# Side-chain swaps in a nanobody against a nitrogen assimilation regulator

The target, a sequence from the nitrogen assimilation regulatory protein of Fundidesulfovibrio: MATAASNPPTVILADRNRHIRELLAREFAREGYAVKGCGLGREAALLAAAEGDILVVDGELPDMDAGRVVSEVRRVRPGLPVAVYAHEEDEARPCLGQPMVFYVPKRDDPAGLVKAVLEALRARPTGPAG

The starting binder, a nanobody: QVQLVESGGGLVQAGGSLRLSCAASGSISSIYLMGWYRQAPGKQRELVAAIMDTGTTYYADSVKGRFTISRDNAKNTVYLQMNSLKPGDTAVYYCNLIMVRGLKAYDYWGQGTQVTVSS

Structure prediction before any mutation:
Amino acid sequence: MATAASNPPTVILADRNRHIRELLAREFAREGYAVKGCGLGREAALLAAAEGDILVVDGELPDMDAGRVVSEVRRVRPGLPVAVYAHEEDEARPCLGQPMVFYVPKRDDPAGLVKAVLEALRARPTGPAG
Amino acid sequence: QVQLVESGGGLVQAGGSLRLSCAASGSISSIYLMGWYRQAPGKQRELVAAIMDTGTTYYADSVKGRFTISRDNAKNTVYLQMNSLKPGDTAVYYCNLIMVRGLKAYDYWGQGTQVTVSS
Repeated sequence: MATAASNPPTVILADRNRHIRELLAREFAREGYAVKGCGLGREAALLAAAEGDILVVDGELPDMDAGRVVSEVRRVRPGLPVAVYAHEEDEARPCLGQPMVFYVPKRDDPAGLVKAVLEALRARPTGPAG
Repeated sequence: QVQLVESGGGLVQAGGSLRLSCAASGSISSIYLMGWYRQAPGKQRELVAAIMDTGTTYYADSVKGRFTISRDNAKNTVYLQMNSLKPGDTAVYYCNLIMVRGLKAYDYWGQGTQVTVSS
């Protein structure tokens, strides 16, 4: 983009598996997104509080339940979209009672997650402060 | 109402050190997160370092090992110790804090302090 570019949308990506984070980061970069990855829930809570346009959180993290991560983020970012990326919806269930939280099933192909993130970002409010 | 006062910026030679401070005053409640952002001319603002009320810290890759963030909760102050400074660290540094008051969270920003690192 050669015009007055703003910050690219930033995905905060929390998954314990470094190879998964690298794969997803590459896929999001192809769509023009910046990615900040982390392996721990406490790091995800910090990054999502400080910045980012969407949190993608694995259903299982080594130090925190995904539901606790979402609850911490909601204390300071109530409008931040959250995609819970898990093999089964039961892993996301503790999170799904909160607004702007989406379950995204893990599949062989990350295209479903990328599509879900794009849709979530387009659906967020675009007006003043919100 | 909360005011943030930044200090400690200035001109320093490459390899030198500076310590930034940001003191919050006014109607202070639970400070959830304190952090430092920077913006160089022609560039977008970037998160440099942050520290949560739990003690969890974050550092941008470009500053890891050289910068240390800390907070003094009794003084409602956050510090950024910047060592081994490089010309690429030249920027306006902004203090930010996120405060929780009741059921709401509030962002506050300082006016910025200039850090200039000469070759």

The site centred on a helical surface of the target, where nonpolar Leu46, Leu47, Ala49, Ala50 and Val76 lay among charged residues such as Arg42 and Arg75. The binder met it with all three variable loops (CDR1, CDR2 and CDR3) and part of its framework. Numbering is sequential along each chain and follows no antibody scheme.

All structures and binding outcomes here are computer predictions, not measurements. Each candidate was built on, and compared with, the best design so far, called the current lead.

## Candidate 1

Swapping tyrosine 58 to tryptophan in CDR2 gave a variant predicted to bind more strongly than the starting design. Both rings rested against target Leu46 and Leu47, and binder Ala50 now reached Leu46 too. The broader indole probably covered these leucines more fully. This became the current lead.

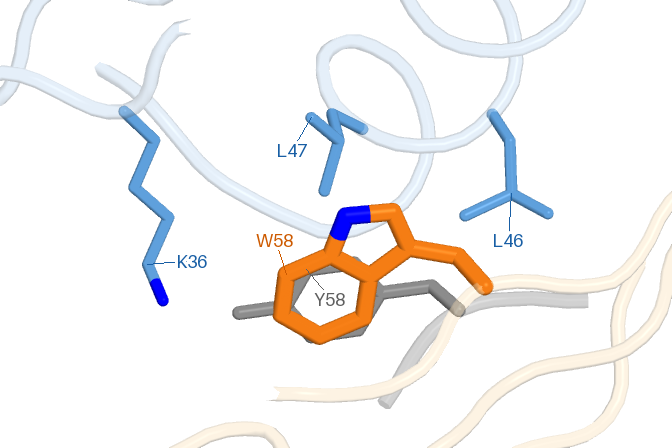
Tyrosine 58 to tryptophan near target Lys36, Leu46 and Leu47, with the old side chain gray, the new one orange and target residues blue. In every panel, a dashed line is a polar contact in that particular model; a bond that most other predictions lack is treated as absent in the text.

## Candidate 2

In the model, leucine 103 to proline in CDR3 appeared to improve binding, and the swap was kept. Neither residue made lasting contact with the target, and binder Leu33 lost touch with target Ala49, so the contacts did not explain the gain. Proline restricts the backbone and may have steadied the loop.

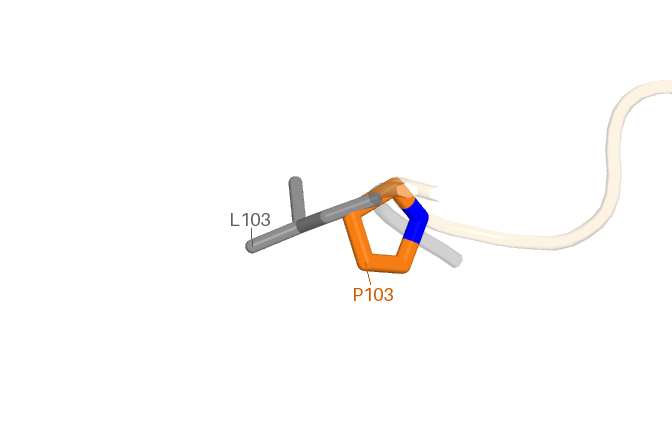
Leucine 103 to proline, with no target residue near enough to draw.

## Candidate 3

For methionine 52 to tyrosine in CDR2, the predicted verdict was a large loss. Methionine had lain against target Leu46, whereas the variant could not be placed reliably on the target. A rigid ring may not have fitted where the flexible chain did, at least in this lead.

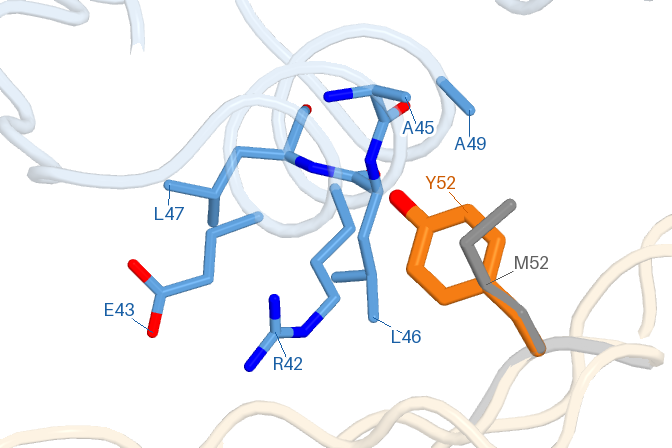
Methionine 52 to tyrosine, overlaid on the earlier pose, near target Arg42, Glu43 and Leu46.

## Candidate 4

With tyrosine 32 to histidine in CDR1, the variant was predicted to bind about as strongly as the current lead, which stayed. Tyrosine had hydrogen-bonded to the side chain and backbone of target Glu72 and leaned on Arg75 and Val76. Histidine kept only Val76, while binder Leu33 regained target Ala49. The Glu72 bonds therefore seemed dispensable.

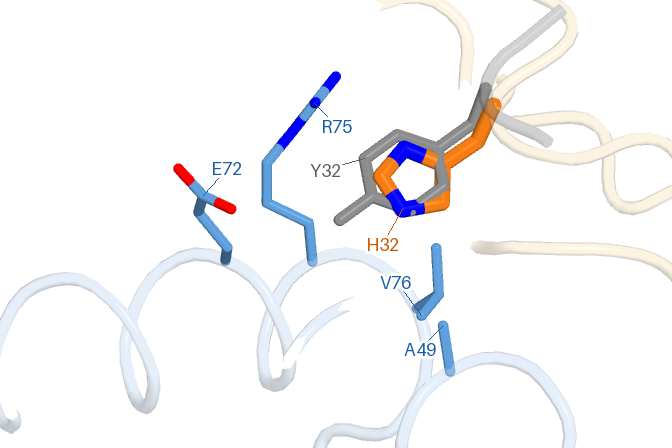
Tyrosine 32 to histidine near target Glu72, Arg75 and Val76.

## Candidate 5

Methionine 52 to leucine, threonine 56 to serine, tryptophan 58 to tyrosine and tyrosine 106 to serine together left modelled binding far worse. No dependable pose emerged. The three CDR2 residues had touched target Arg42, Leu46 or Leu47, while Tyr106 in CDR3 had no regular partner. Reversing the earlier gain at position 58 may have contributed, but no swap could be singled out.

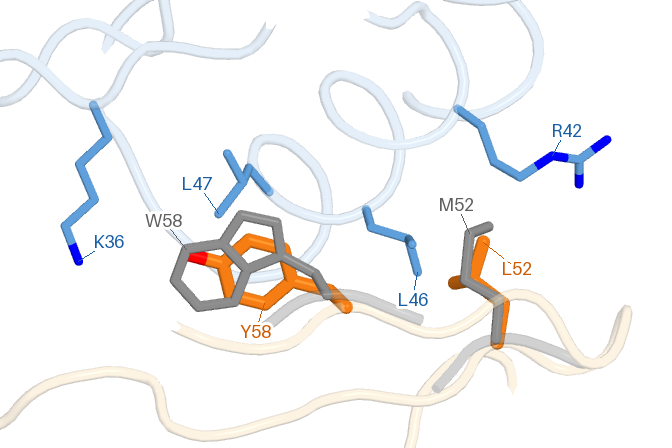
Tryptophan 58 to tyrosine and methionine 52 to leucine near target Arg42, Leu46 and Leu47.

## Candidate 6

The computed verdict on methionine 52 to isoleucine was a large loss. Isoleucine still met target Leu46, but the binder shifted, separating its Leu33 from Leu46 and breaking the bond from its Tyr32 to the target's Glu72 backbone. Isoleucine branches close to the main chain, so shape probably mattered more than hydrophobicity alone.

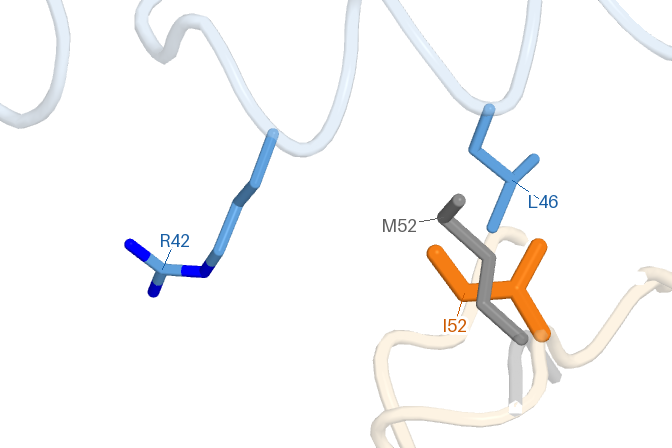
Methionine 52 to isoleucine near target Arg42 and Leu46.

## Candidate 7

A variant combining tyrosine 32 to aspartate, alanine 50 to leucine, methionine 52 to valine and threonine 57 to methionine was predicted to bind far less strongly. Its position on the target was uncertain. The swaps put a negative charge where binder Tyr32 had met target Glu72 and reshaped three CDR2 residues around target Leu46. Either repulsion or poor fit could have been responsible.

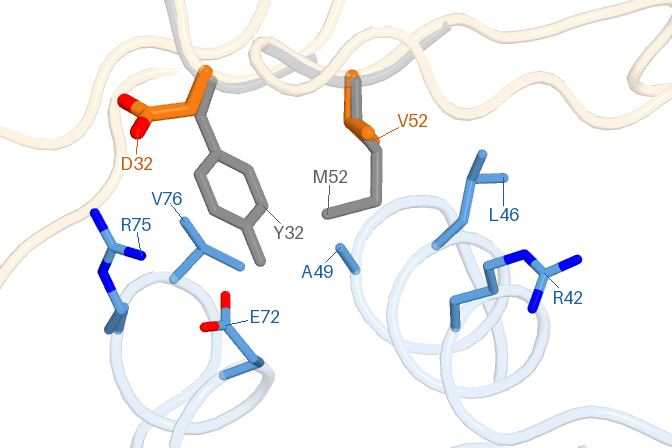
Tyrosine 32 to aspartate and methionine 52 to valine, overlaid on the earlier pose, near target Leu46, Glu72 and Val76.

## Candidate 8

Threonine 57 to valine in CDR2 left modelled binding essentially unchanged and was not kept. These similarly shaped residues both merely grazed target Leu46, so replacing a hydroxyl with a methyl probably buried little extra surface. A new contact between binder Gln44 and target Asn7 brought no evident benefit.

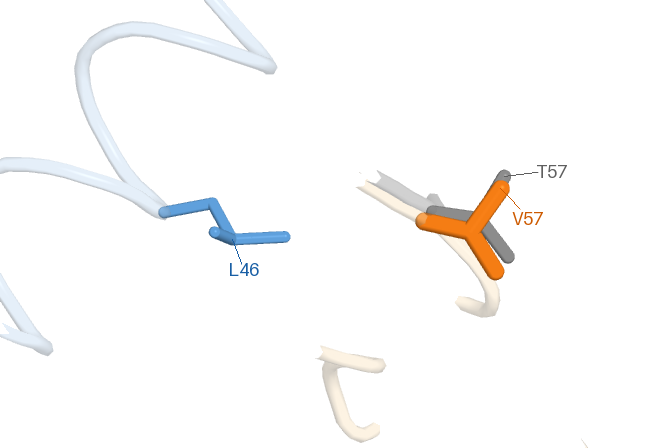
Threonine 57 to valine near target Leu46.

## Candidate 9

Leucine 33 to tyrosine in CDR1 was assessed as a large loss in predicted binding. Leucine had nestled against target Leu46 and Ala50, but with tyrosine the model found no convincing arrangement. This nonpolar spot likely lacked room for a longer ring with a polar tip.

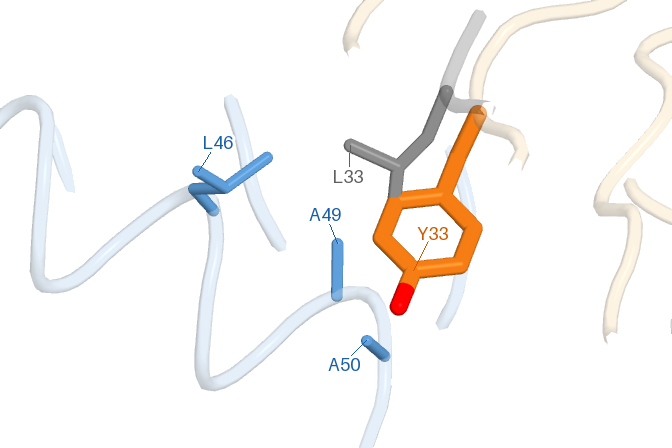
Leucine 33 to tyrosine near target Leu46, Ala49 and Ala50.

## Candidate 10

Methionine 52 to tyrosine, valine 100 to isoleucine, alanine 105 to serine and aspartate 107 to asparagine gave a variant predicted to bind more strongly. All four were carried into the new current lead.

The binder settled into a different pose. Its Tyr52 kept contact with target Leu46 and added a hydrogen bond to Arg42. In CDR3, Ile100 lay against target Arg75 and Val76, where valine had only brushed Val76. Binder Ser105 and Asn107 hydrogen-bonded to the target backbone at Val76 and Ala50, respectively.

In the framework, Gln44 bonded to the backbone of target Val35, and the backbone of Arg45 bonded to target Lys36, although this brought two positive charges close. Binder Tyr32 lost its bonds to target Glu72, and binder Leu33 left target Ala50.

Tyrosine 52 alone had fared badly in candidate 3, so its value apparently depended on the accompanying CDR3 swaps, perhaps through the altered pose.

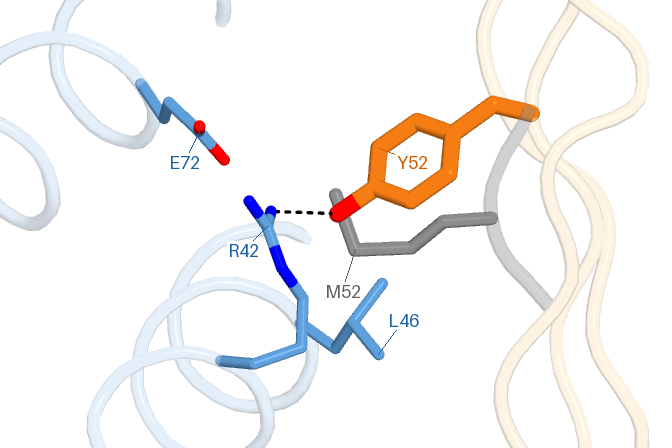
Methionine 52 to tyrosine near target Arg42, Leu46 and Glu72.

## Candidate 11

In the model, tyrosine 52 to serine appeared to weaken binding. Serine lost the bond to target Arg42 and scarcely reached Leu46. The binder moved, recovering some earlier contacts but giving up its framework bonds to target Val35 and Lys36. A hydroxyl on so short a side chain apparently could not stand in for tyrosine.

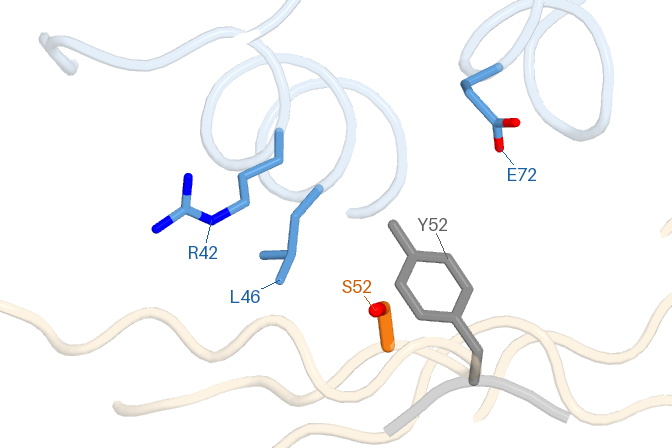
Tyrosine 52 to serine near target Arg42, Leu46 and Glu72.

## Candidate 12

For serine 105 to alanine, the predicted verdict was neutral, and serine stayed. Alanine still touched target Val76 but could not hydrogen-bond to its backbone. That bond thus seemed to add little, perhaps because it only replaced one with water.

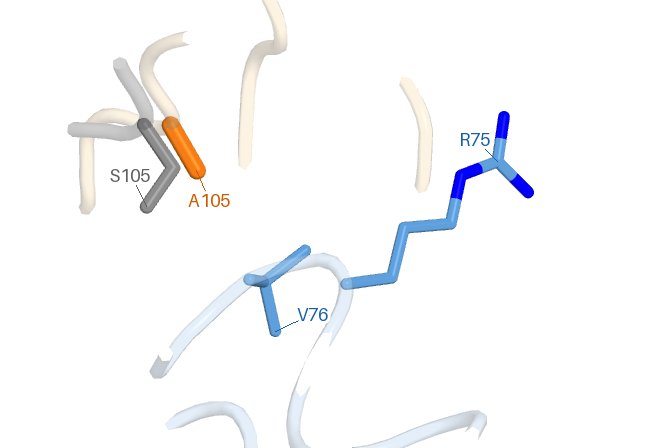
Serine 105 to alanine near target Arg75 and Val76.

## Candidate 13

The tyrosine 52 to tryptophan variant was predicted to bind far less strongly. Tryptophan pressed against target Arg42 and Leu46, but the hydrogen bond to Arg42 disappeared. Together with the serine result, this suggested that the current lead benefited from both tyrosine's dimensions and its hydroxyl.

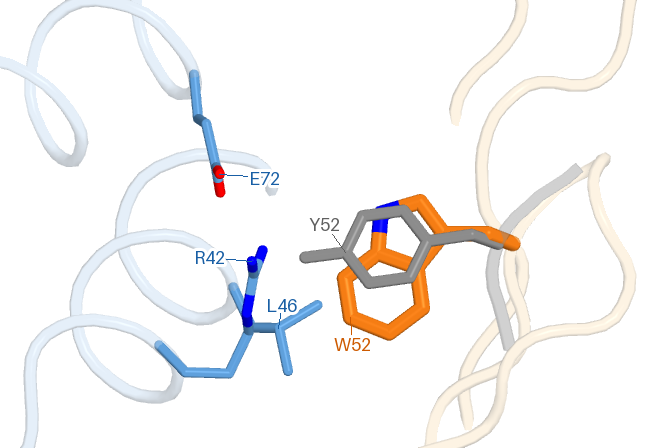
Tyrosine 52 to tryptophan near target Arg42, Leu46 and Glu72.

## Candidate 14

Alanine 50 to proline, tyrosine 52 to leucine, asparagine 96 to isoleucine and serine 105 to aspartate together made modelled binding much worse. The complex had no well-defined pose. Leucine could not reproduce the bond to target Arg42, aspartate put charge beside target Val76, and proline may have distorted the binder backbone near target Leu46. Binder Asn96 had only skimmed target Ala50. These effects could not be separated.

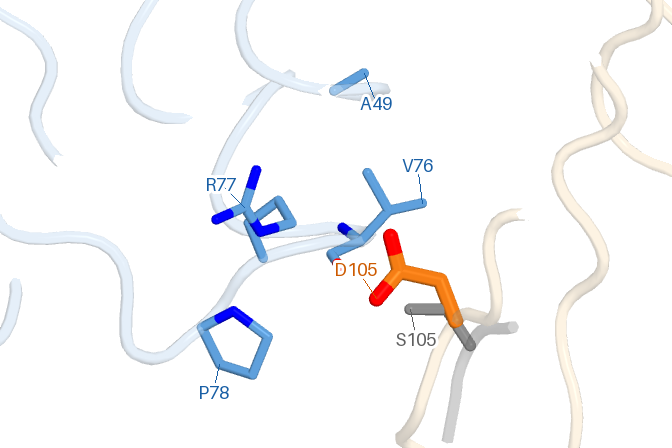
Serine 105 to aspartate, overlaid on the earlier pose, near target Val76, Arg77 and Pro78.

## Candidate 15

The computed verdict on isoleucine 98 to tyrosine in CDR3 was a large loss. Isoleucine had bridged target Ala49, Ala50 and Val76, whereas the variant did not dock reliably. The ring was probably the wrong shape for this compact nonpolar patch.

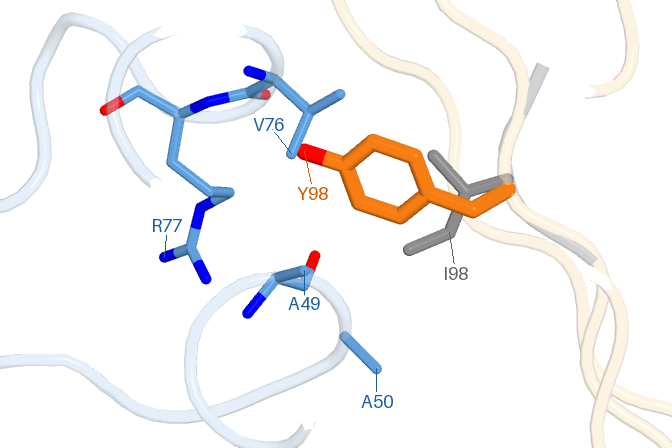
Isoleucine 98 to tyrosine, overlaid on the earlier pose, near target Ala49, Ala50 and Val76.

## Candidate 16

With isoleucine 98 to leucine, the variant was predicted to bind far less strongly. Leucine kept target Ala49 and Ala50 but lost Val76, and the pose changed. Since the two residues are isomers, the placement of the branch seemed decisive for reaching all three partners.

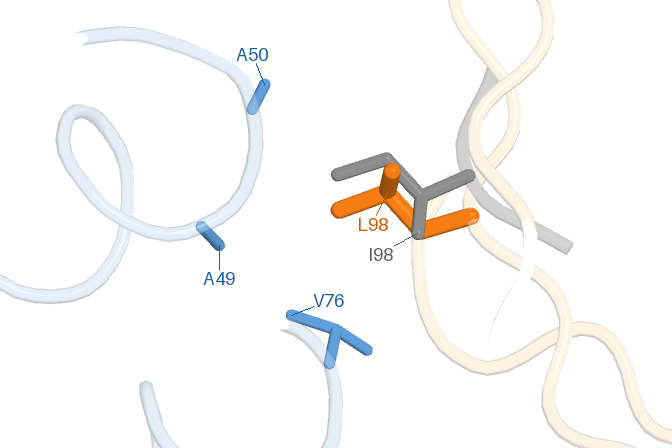
Isoleucine 98 to leucine near target Ala49, Ala50 and Val76.

## Candidate 17

In the model, tyrosine 32 to serine, tyrosine 52 to phenylalanine, serine 105 to leucine and asparagine 107 to histidine left binding far worse. No trustworthy pose remained. The swaps removed the ring facing target Arg75 and Val76, deleted the hydroxyl that bonded to Arg42, and enlarged two residues that had bonded to the target backbone. The loss could not be assigned to any one of them.

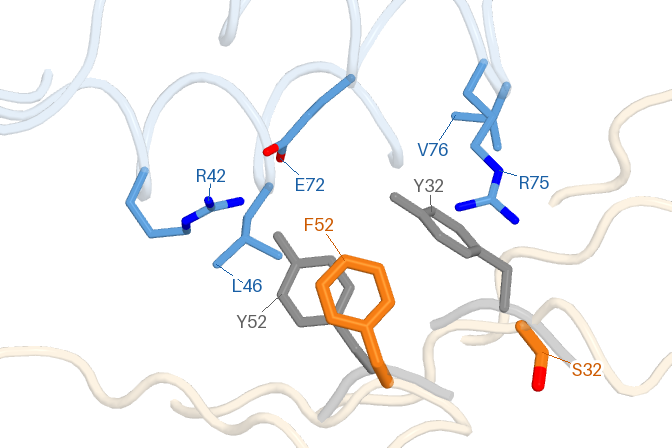
Tyrosine 52 to phenylalanine and tyrosine 32 to serine, overlaid on the earlier pose, near target Arg42, Leu46, Arg75 and Val76.

## Candidate 18

Tryptophan 58 to alanine was assessed as a large loss in predicted binding. The indole had covered target Arg42, Glu43 and Leu46, while alanine hardly reached Leu46. Binder Asp61 also came near the like-charged target Glu43. As in candidate 1, broad coverage by this side chain appeared valuable.

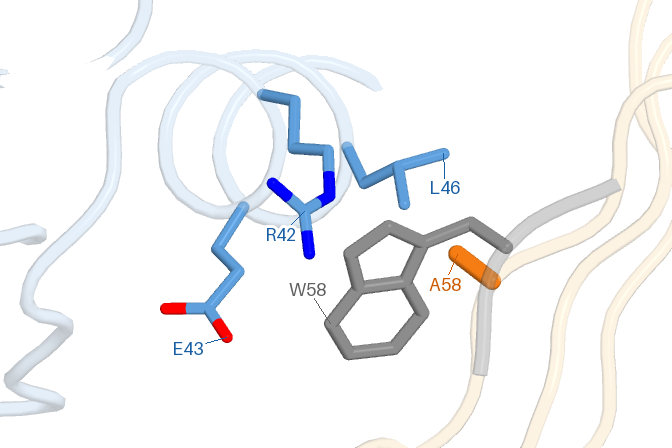
Tryptophan 58 to alanine near target Arg42, Glu43 and Leu46.

## The final design

The best design overall was candidate 10: QVQLVESGGGLVQAGGSLRLSCAASGSISSIYLMGWYRQAPGKQRELVAAIYDTGTTWYADSVKGRFTISRDNAKNTVYLQMNSLKPGDTAVYYCNLIMIRGPKSYNYWGQGTQVTVSS

It carried Tyr52, Trp58, Ile100, Pro103, Ser105 and Asn107 as its changes from the start. It was predicted to bind far better than the starting design, with a confidently modelled interface.

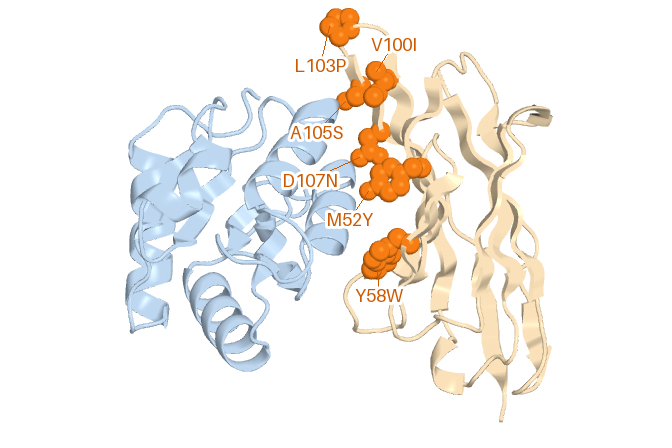
The whole final complex, with the target pale blue, the binder pale orange and side chains that differ from the start as orange spheres.

## What this target wants from a binder

The predictions favor close coverage of two nonpolar patches. Around target Leu46, they favor a broad tryptophan at binder position 58 and leucine over tyrosine at 33. At 52, they favor a tyrosine reaching target Arg42, but only alongside the CDR3 swaps; without those, methionine was preferred.

At target Ala49, Ala50 and Val76, they specifically favor isoleucine at binder position 98, flanked by a ring at 32 and a small residue at 105. Binder Ile100 and Asn107 added contacts here, though neither was tested alone. Proline is favored over leucine at 103, despite making no steady contact.

The predictions argue against tyrosine at binder positions 33 or 98, leucine at 98, alanine at 58, and isoleucine, serine or tryptophan at 52. Peripheral hydrogen bonds from positions 32 and 105 counted for little, whereas even a modest change of shape against the nonpolar patches could be costly.